# Mutating a nanobody against the S1 motif domain of polyribonucleotide nucleotidyltransferase

The target is the S1 motif domain of polyribonucleotide nucleotidyltransferase from *Polynucleobacter necessarius* subsp. *necessarius*.

Target sequence: GKIYEGPVVKLLEFGALVNILPGKDGLLHISEISNERVKEVKDYLAEGQVVRVKLLAADERGRLRLSLK

Starting nanobody, numbered sequentially along the chain: EVQLVESGGGLVQPGGSLTLSCAASGSIFDFYIVAWYRQAPGKKRELVAEIMNDGEINYMDSVKGRFTISRDNAKNSVYLQMNSLRAEDTAVYYCAALESSDNSWKGEHWGQGTLVTVSS

Co-folded model of the target and the binder:
């Protein structure tokens, strides 16, 4: 649940990559962008946009999942 | 680089079944998300099903109970089992994947698509 702040580095169909620590990007999945259904990531986020995200989990390989909720 | 190749599409009658396959040129352990999308003529592409590295699976509401996504790590493949097919399932189906490595994300990859036609 820790909160991080960082820029959106890439938009994807699956969501967005957000840099939250030096050399570490996390996945902000499209389902975690809003409580309302998000059809297009680009309607909510832009590359370079700084966002505040909650760290939900890290998997066994250190891949980070993020949420705007 | 990483290539995704779909197969298994075709013509099928309503109520029929098809299995789509997506073969990857790299290890599917390197894919954090693998998903099936579809696009019908004149419509936006929509997510059908996805499977995450931790095993979490999501389906669009209209296919729940009829479609099953699965993966076979030994064959570097992901499958979409489509049962009880309806005319509205007619679309080009695309395999897509989010590639990652330890501690980072590498990119999003898409196949060329496979056509599924459900028609009498």
């Amino acid at each position: 649940g820790k909160i991080y702040e960082g820029p959106v580095v890439k938009l994807l169909e699956f969501g967005a990559l957000v840099n939250i620590l030096p050399g570490k990007d996390g996945l902000l999945h499209i389902s975690e962008i809003s409580n309302e259904r998000v059809k297009e990531v680009k309607d909510y986020l832009a590359e370079g946009q700084v966002v505040r995200v909650k760290l939900l989990a890290a998997d066994e390989r250190g891949r980070l999942r993020l949420s705007l909720k | 680089e990483v290539q995704l190749v779909e197969s298994g599409g075709g013509l099928v009658q309503p109520g029929g079944s098809l299995t789509l396959s997506c073969a990857a040129s790299g290890s599917i352990f390197d894919f954090y998300i693998v998903a099936w999308y579809r696009q019908a003529p004149g419509k936006k592409r929509e997510l059908v099903a996805e499977i995450m590295n931790d095993g979490e699976i999501n389906y669009m509401d209209s296919v729940k109970g009829r479609f099953t996504i699965s993966r076979d790590n030994a064959k570097n493949s992901v499958y979409l089992q489509m049962n009880s097919l309806r005319a509205e399932d007619t679309a080009v189906y695309y395999c897509a994947a989010l590639e990652s490595s330890d501690n980072s994300w590498k990119g999003e990859h898409w196949g060329q698509g496979t056509l599924v036609t459900v028609s009498s």

Every structure and outcome described here is a computed prediction, and none comes from a measurement.

## Tyr32Leu, Ser100Phe and Asn103Ser

In the starting binder, the first baseline, Tyr32 of CDR1 lies against the target's Leu27, Arg63 and Arg65. In CDR3, Ser100 hydrogen-bonds to target Arg63, while Asn103 bonds to target Lys24 and pairs its backbone with that of Arg61.

This variant is predicted to bind about as tightly as the baseline, which is kept. Leu32 retains the Leu27 and Arg63 contacts, Phe100 covers target Asp25, Gly26 and Arg63, and Ser103 finds new backbone partners. However, binder Trp105 loses its hold on Asp25 and Gly26, so gains and losses may cancel.

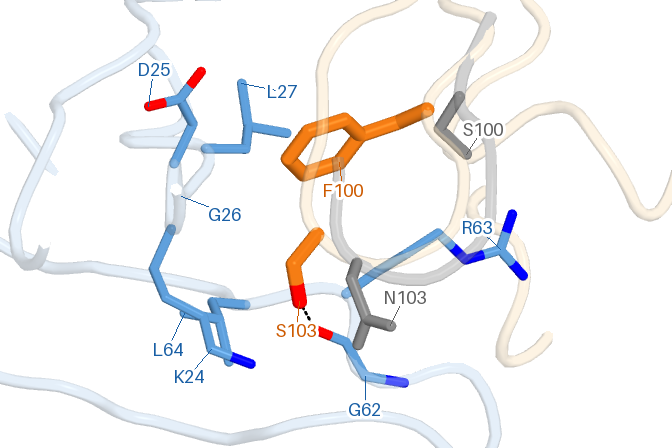
Asn103Ser and Ser100Phe near target Lys24, Asp25, Gly26, Gly62 and Arg63, with old side chains gray, new ones orange and target residues blue. Throughout, dashed lines are the polar contacts of just the one model drawn; the text counts only contacts that most of the models share.

## Leu98Tyr and Glu108Val

Both positions belong to CDR3. Leu98 rests on target Phe14 and Leu27, while Glu108 lies along the target's Leu12–Phe14 loop and hydrogen-bonds to its backbone.

The pair is predicted to destabilize the complex greatly, and no reliable binding geometry emerges. Valine's side chain cannot form hydrogen bonds, and tyrosine may be too large for the leucine site. Either could be responsible.

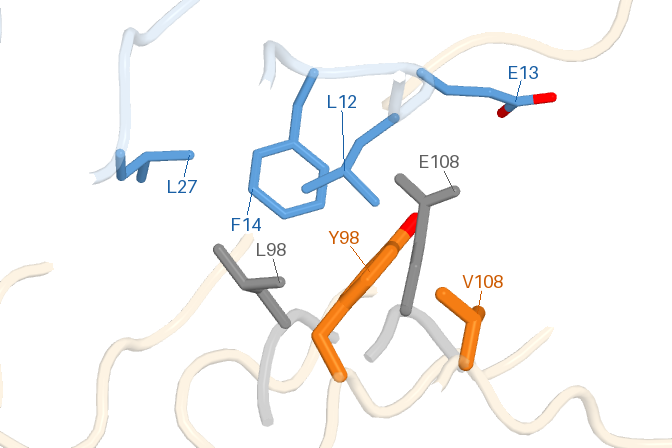
Leu98Tyr and Glu108Val beside target Leu12, Glu13, Phe14 and Leu27.

## Ala35Asn and Trp105Arg

Ala35 of CDR1 touches target Phe14. Trp105 of CDR3 spreads over target Leu17, Asp25, Gly26, Leu27 and Arg63, with a hydrogen bond to the Asp25 backbone.

The variant is predicted to bind far more weakly, and its contacts are uncertain. Both mutations bring polar groups to largely nonpolar sites, which probably makes burial costly. Arg105 might also be repelled by the target's Arg63.

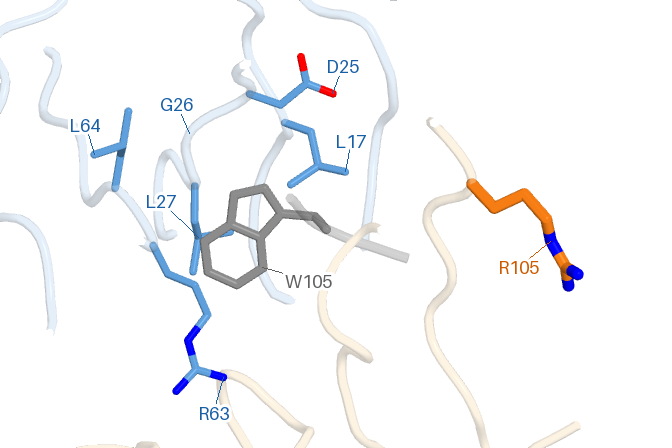
Trp105Arg, overlaid on the baseline pose, among target Leu17, Asp25, Gly26, Leu27 and Arg63.

## Phe29Lys, Tyr32Arg and Ser101His

In CDR1, Phe29 has no lasting contact with the target, whereas Tyr32 meets its Leu27, Arg63 and Arg65. Ser101 of CDR3 only grazes Arg63.

Together these mutations are predicted to destabilize the complex. The binder cannot be placed with confidence, but one plausible cause is the added positive charge near a target surface already rich in arginine.

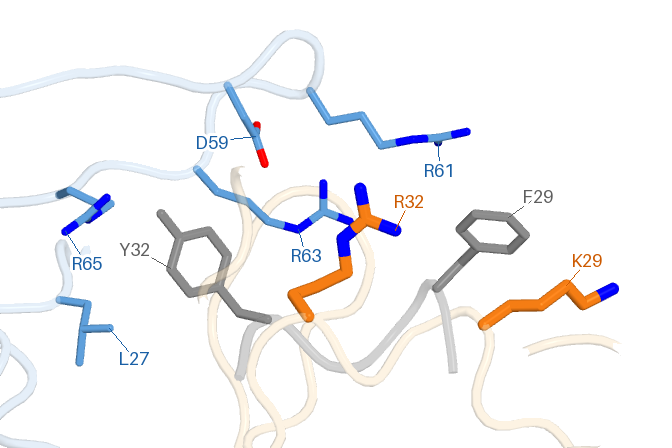
Tyr32Arg and Phe29Lys with target Leu27, Asp59, Arg61, Arg63 and Arg65.

## Ile33Asp and Trp105Met

Ile33 of CDR1 presses against target Phe14, and the binder's Trp105 covers the patch around target Leu17 and Leu27.

With both replaced, the nanobody is predicted to bind much more weakly and has no well-defined position on the target. Aspartate would put a charge against a hydrophobic ring, while flexible methionine lacks tryptophan's flat face. Their separate costs are unknown.

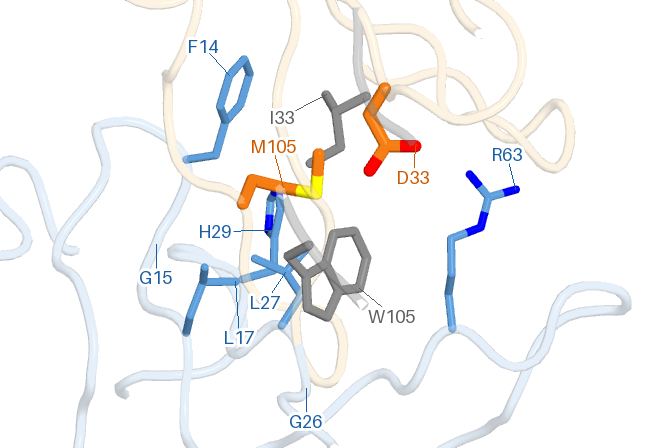
Trp105Met and Ile33Asp, overlaid on the baseline pose, near target Phe14, Leu17, Leu27 and Arg63.

## Asp102Gly and Glu108Leu

Asp102 of CDR3 forms a salt bridge with target Arg61. The binder's Glu108 holds the backbone of target Glu13 and Phe14.

Removing both acids is predicted to destabilize the complex, leaving no dependable picture of the interface. Leucine is close to glutamate in size but cannot accept its hydrogen bonds, which may explain the loss. The effect of Gly102 is not isolated.

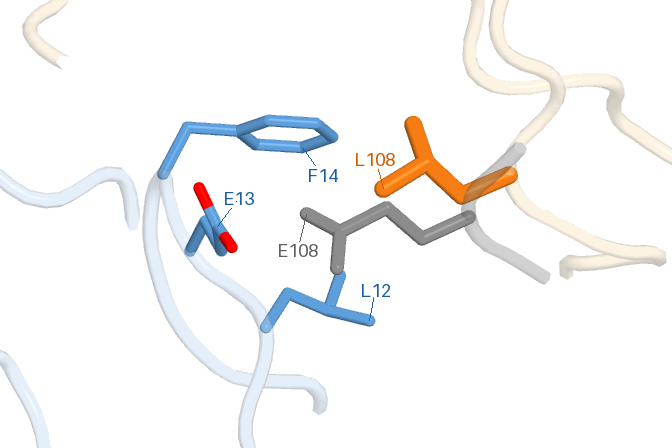
Glu108Leu next to target Leu12, Glu13 and Phe14.

## Glu56Asp, Asp102Glu and Glu108Arg

Glu56 of CDR2 makes no persistent target contact in this baseline. Binder Asp102 pairs with target Arg61, and binder Glu108 engages the target's Leu12–Phe14 loop.

This variant is predicted to bind more weakly, and its new contacts cannot be assigned. Two mutations conserve charge, so suspicion falls on Arg108, a hydrogen-bond donor placed where the target backbone appears to need an acceptor.

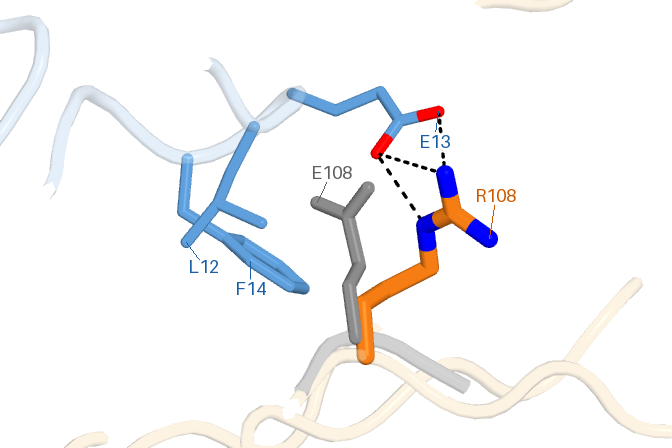
Glu108Arg with the target loop residues Leu12, Glu13 and Phe14.

## Glu56Arg and Glu108Arg

Here two binder charges are reversed: that of Glu56, which has no regular partner, and that of Glu108, which bonds to the backbone of target Glu13 and Phe14.

The combination is predicted to destabilize the complex severely, again without a trustworthy geometry. Arg108 is shared with the previous variant, so the larger loss may reflect Arg56, although the two variants also differ at position 102.

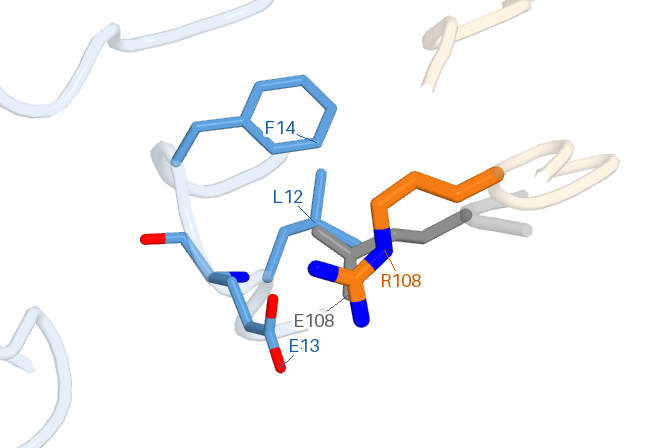
Glu108Arg alongside Leu12, Glu13 and Phe14 of the target.

## Tyr32Asp, Ser101Asp and Trp105Val

The binder's Tyr32 and Trp105 both contact target Leu27 and Arg63, among other residues, while its Ser101 just brushes Arg63.

The resulting nanobody is predicted to bind more weakly. Asp32 keeps only Arg63, Val105 reaches only target Leu17, and Asp101 remains peripheral. Binder Asn53 gains a hydrogen bond to target Asp59, but binder Asn103 loses its backbone bond to target Arg61. The smaller side chains probably leave too much surface uncovered, notably on Leu27.

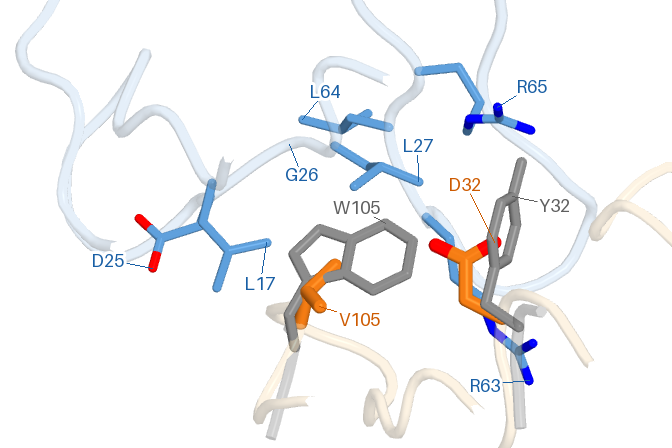
Trp105Val and Tyr32Asp amid target Leu17, Asp25, Gly26, Leu27, Arg63 and Arg65.

## Tyr32Glu and Trp105Val

The same two binder rings, which share target Leu27 and Arg63, are replaced, now with a longer acid at position 32.

These mutations are also predicted to destabilize the complex, and the binding mode is unresolved. Any attraction between Glu32 and the target's arginines is apparently too small to repay the lost aromatic packing.

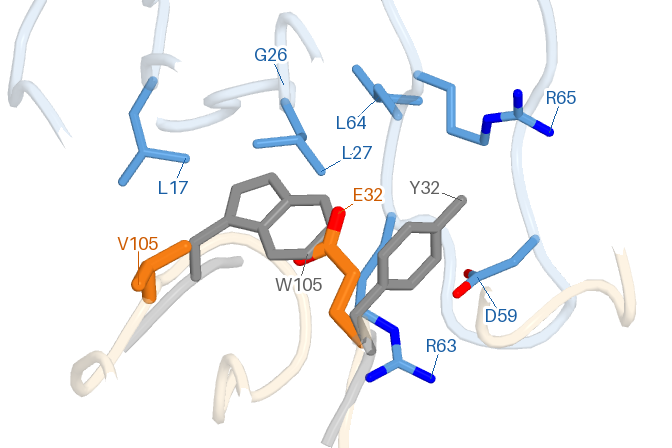
Trp105Val and Tyr32Glu near target Leu17, Leu27, Asp59, Arg63 and Arg65.

## Asp30Glu, Met52Trp and Asn103Ser

Asp30 of CDR1 forms a salt bridge with target Arg61, and Met52 of CDR2 scarcely reaches target His29 and Arg65. Binder Asn103 hydrogen-bonds to target Lys24 and the Arg61 backbone.

The variant is predicted to bind more tightly, and it replaces the starting design as the baseline. Trp52 now lies against His29 and Arg65, and Glu30 preserves the salt bridge. Ser103 makes only glancing contacts, and binder Tyr32 no longer packs against Arg65. The broad indole of Trp52, well suited to flat histidine and arginine groups, is a plausible source of the gain, although no variant tests it alone.

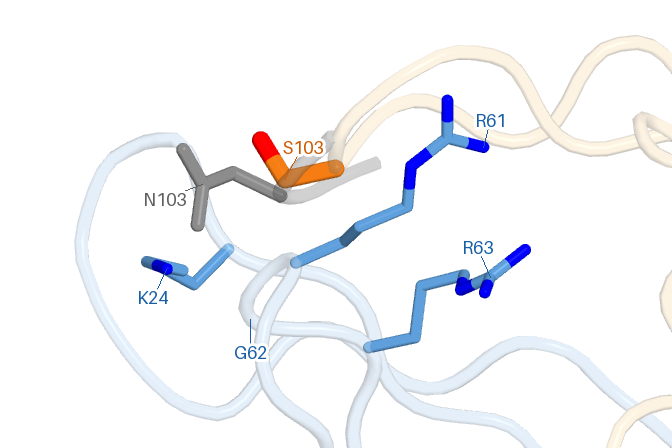
Asn103Ser beside target Lys24, Arg61, Gly62 and Arg63.

## Trp52Ser and Asp102Gln

In the new baseline, binder Trp52 covers target His29 and Arg65, while binder Asp102 only skims target Arg61 and Arg63.

This pair is predicted to destabilize the complex and is not kept. Ser52 has no lasting contact, and Gln102 stays marginal. A salt bridge that the baseline makes between binder Glu56 and target Arg65 disappears, and binder Trp105 trades its contacts with target Asp25 for a bond to the Leu64 backbone. The result fits the inference that bulk at position 52 is useful.

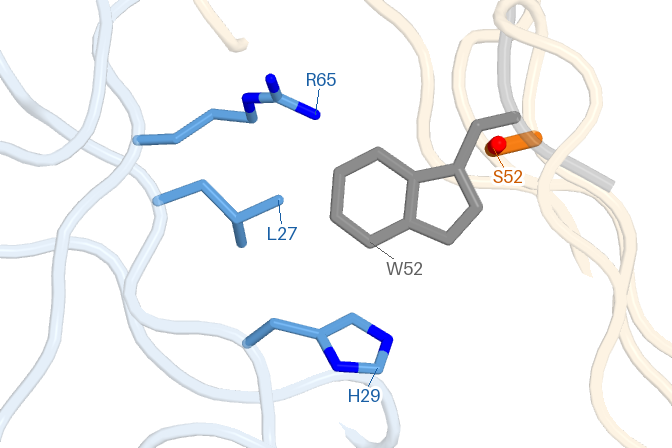
Trp52Ser with target Leu27, His29 and Arg65.

## Asn53Glu and Ala97Tyr

Asn53 of CDR2 sits at the fringe of target Asp59 and Arg63. Ala97 of CDR3 makes only slight contact with target Phe14.

Compared with the baseline, this variant is predicted to bind more weakly. Glu53 gains a salt bridge to Arg63 but also comes close to the negative Asp59, and Tyr97 adds little contact despite its size. Repulsion may outweigh the new ion pair, or the tyrosine may be hard to accommodate.

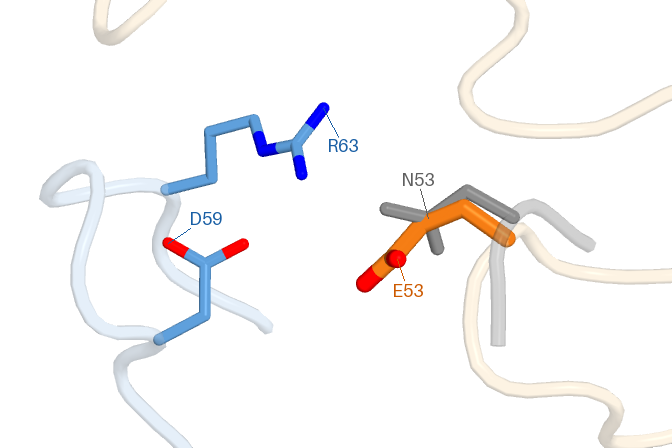
Asn53Glu near target Asp59 and Arg63.

## Asp102Gly and Trp105Phe

Binder Asp102 lightly touches target Arg61 and Arg63. Binder Trp105 rests on target Leu17, Asp25, Leu27 and Arg63 and hydrogen-bonds to the Asp25 backbone.

The two mutations are predicted to stabilize the complex, and both enter the baseline. Phe105 gives up Asp25 but covers target Leu17, Gly26, Leu27 and Arg63, suggesting that an aromatic face matters more here than the indole hydrogen bond. Gly102 remains at the edge, while binder Ser103 gains a hydrogen bond to target Lys24. Glycine may help the loop settle, but the credit cannot be divided.

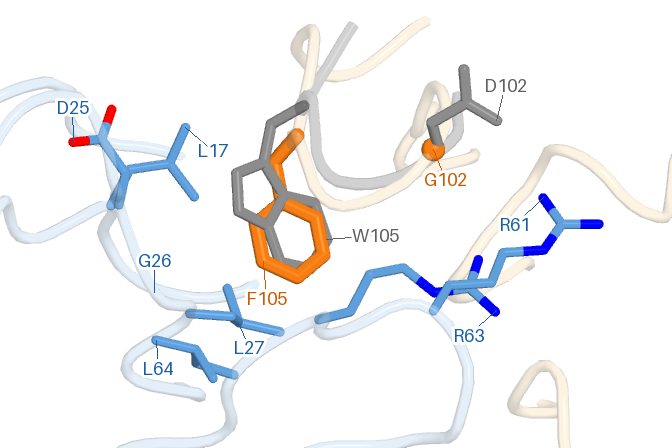
Trp105Phe and Asp102Gly among target Leu17, Asp25, Gly26, Leu27, Arg61 and Arg63.

## Ala96Met and Leu98Tyr

Ala96 and Leu98 of CDR3 both lie against target Phe14, and Leu98 also meets target Leu27.

Enlarging both is predicted to destabilize the complex greatly, and no convincing bound arrangement remains. The likeliest explanation is crowding of the space that receives Phe14. Both variants containing Tyr98 fare very poorly, though each carries a second mutation.

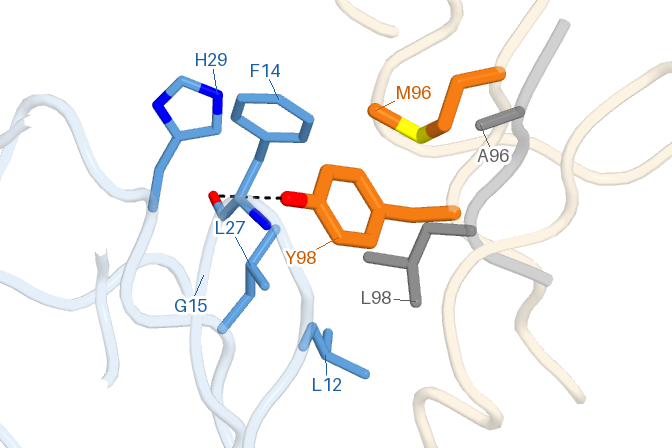
Leu98Tyr and Ala96Met beside target Leu12, Phe14, Gly15, Leu27 and His29.

## Glu30Asp and Val34Met

In CDR1, Glu30, which pairs with target Arg61, returns to aspartate. Val34, in the same loop, has no sustained contact with the target.

This variant is predicted to bind more tightly and becomes the baseline. Asp30 makes the same salt bridge, and Met34 also lacks a steady target partner, so the contacts do not explain the gain.

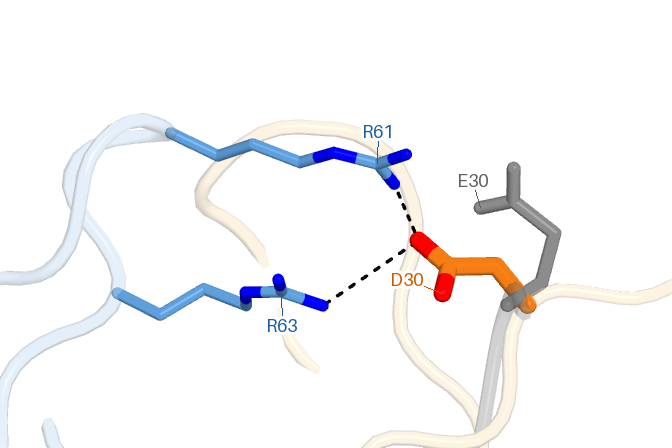
Glu30Asp next to target Arg61 and Arg63.

## Val34Met, Met52Trp, Asp102Gly, Asn103Ser and Trp105Phe together

That last variant is the best overall. With these five net mutations, it is predicted to bind far more tightly than the starting nanobody, through a confidently modelled interface.

Final sequence: EVQLVESGGGLVQPGGSLTLSCAASGSIFDFYIMAWYRQAPGKKRELVAEIWNDGEINYMDSVKGRFTISRDNAKNSVYLQMNSLRAEDTAVYYCAALESSGSSFKGEHWGQGTLVTVSS

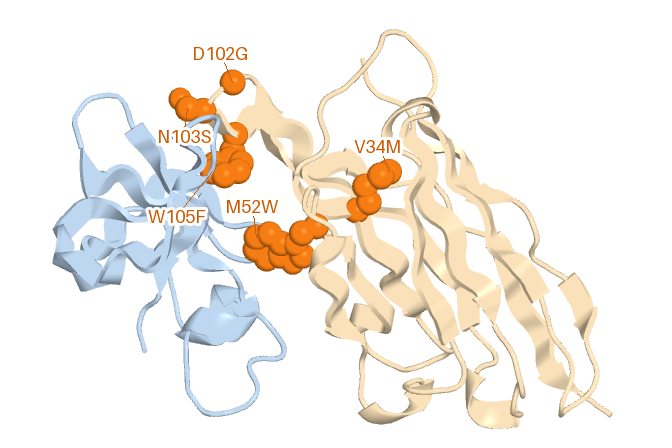
The whole final complex, with the target pale blue, the binder pale orange and side chains that differ from the start shown as orange spheres.

## What the target wants from a binder

The predictions favor a snug nonpolar site for target Phe14, formed by binder Ile33, Ala35, Ala96 and Leu98. Beside it they favor Glu108, which hydrogen-bonds to the target's loop backbone.

On the target's strands, they favor flat rings: binder Phe105 over Leu17, Gly26, Leu27 and Arg63, and binder Trp52 over Leu27, His29 and Arg65. Binder position 32 appears to need an uncharged side chain that reaches Leu27, such as tyrosine or leucine.

Around this core, the favored design pairs binder Asp30 and Glu56 with target Arg61 and Arg65, and framework Lys44 and Arg45 with target Glu40 and Glu13. Binder Glu50, Ser100 and Ser103 hydrogen-bond to target His29, Arg63 and Lys24, respectively.

The predictions disfavor polar or bulkier residues around target Phe14 and an acid close to target Asp59. On the binder, they also argue against charge at position 32, a small residue at 52, a nonaromatic one at 105 and any of the tested replacements for Glu108. Because every variant combines mutations, each of these single-position preferences remains an inference.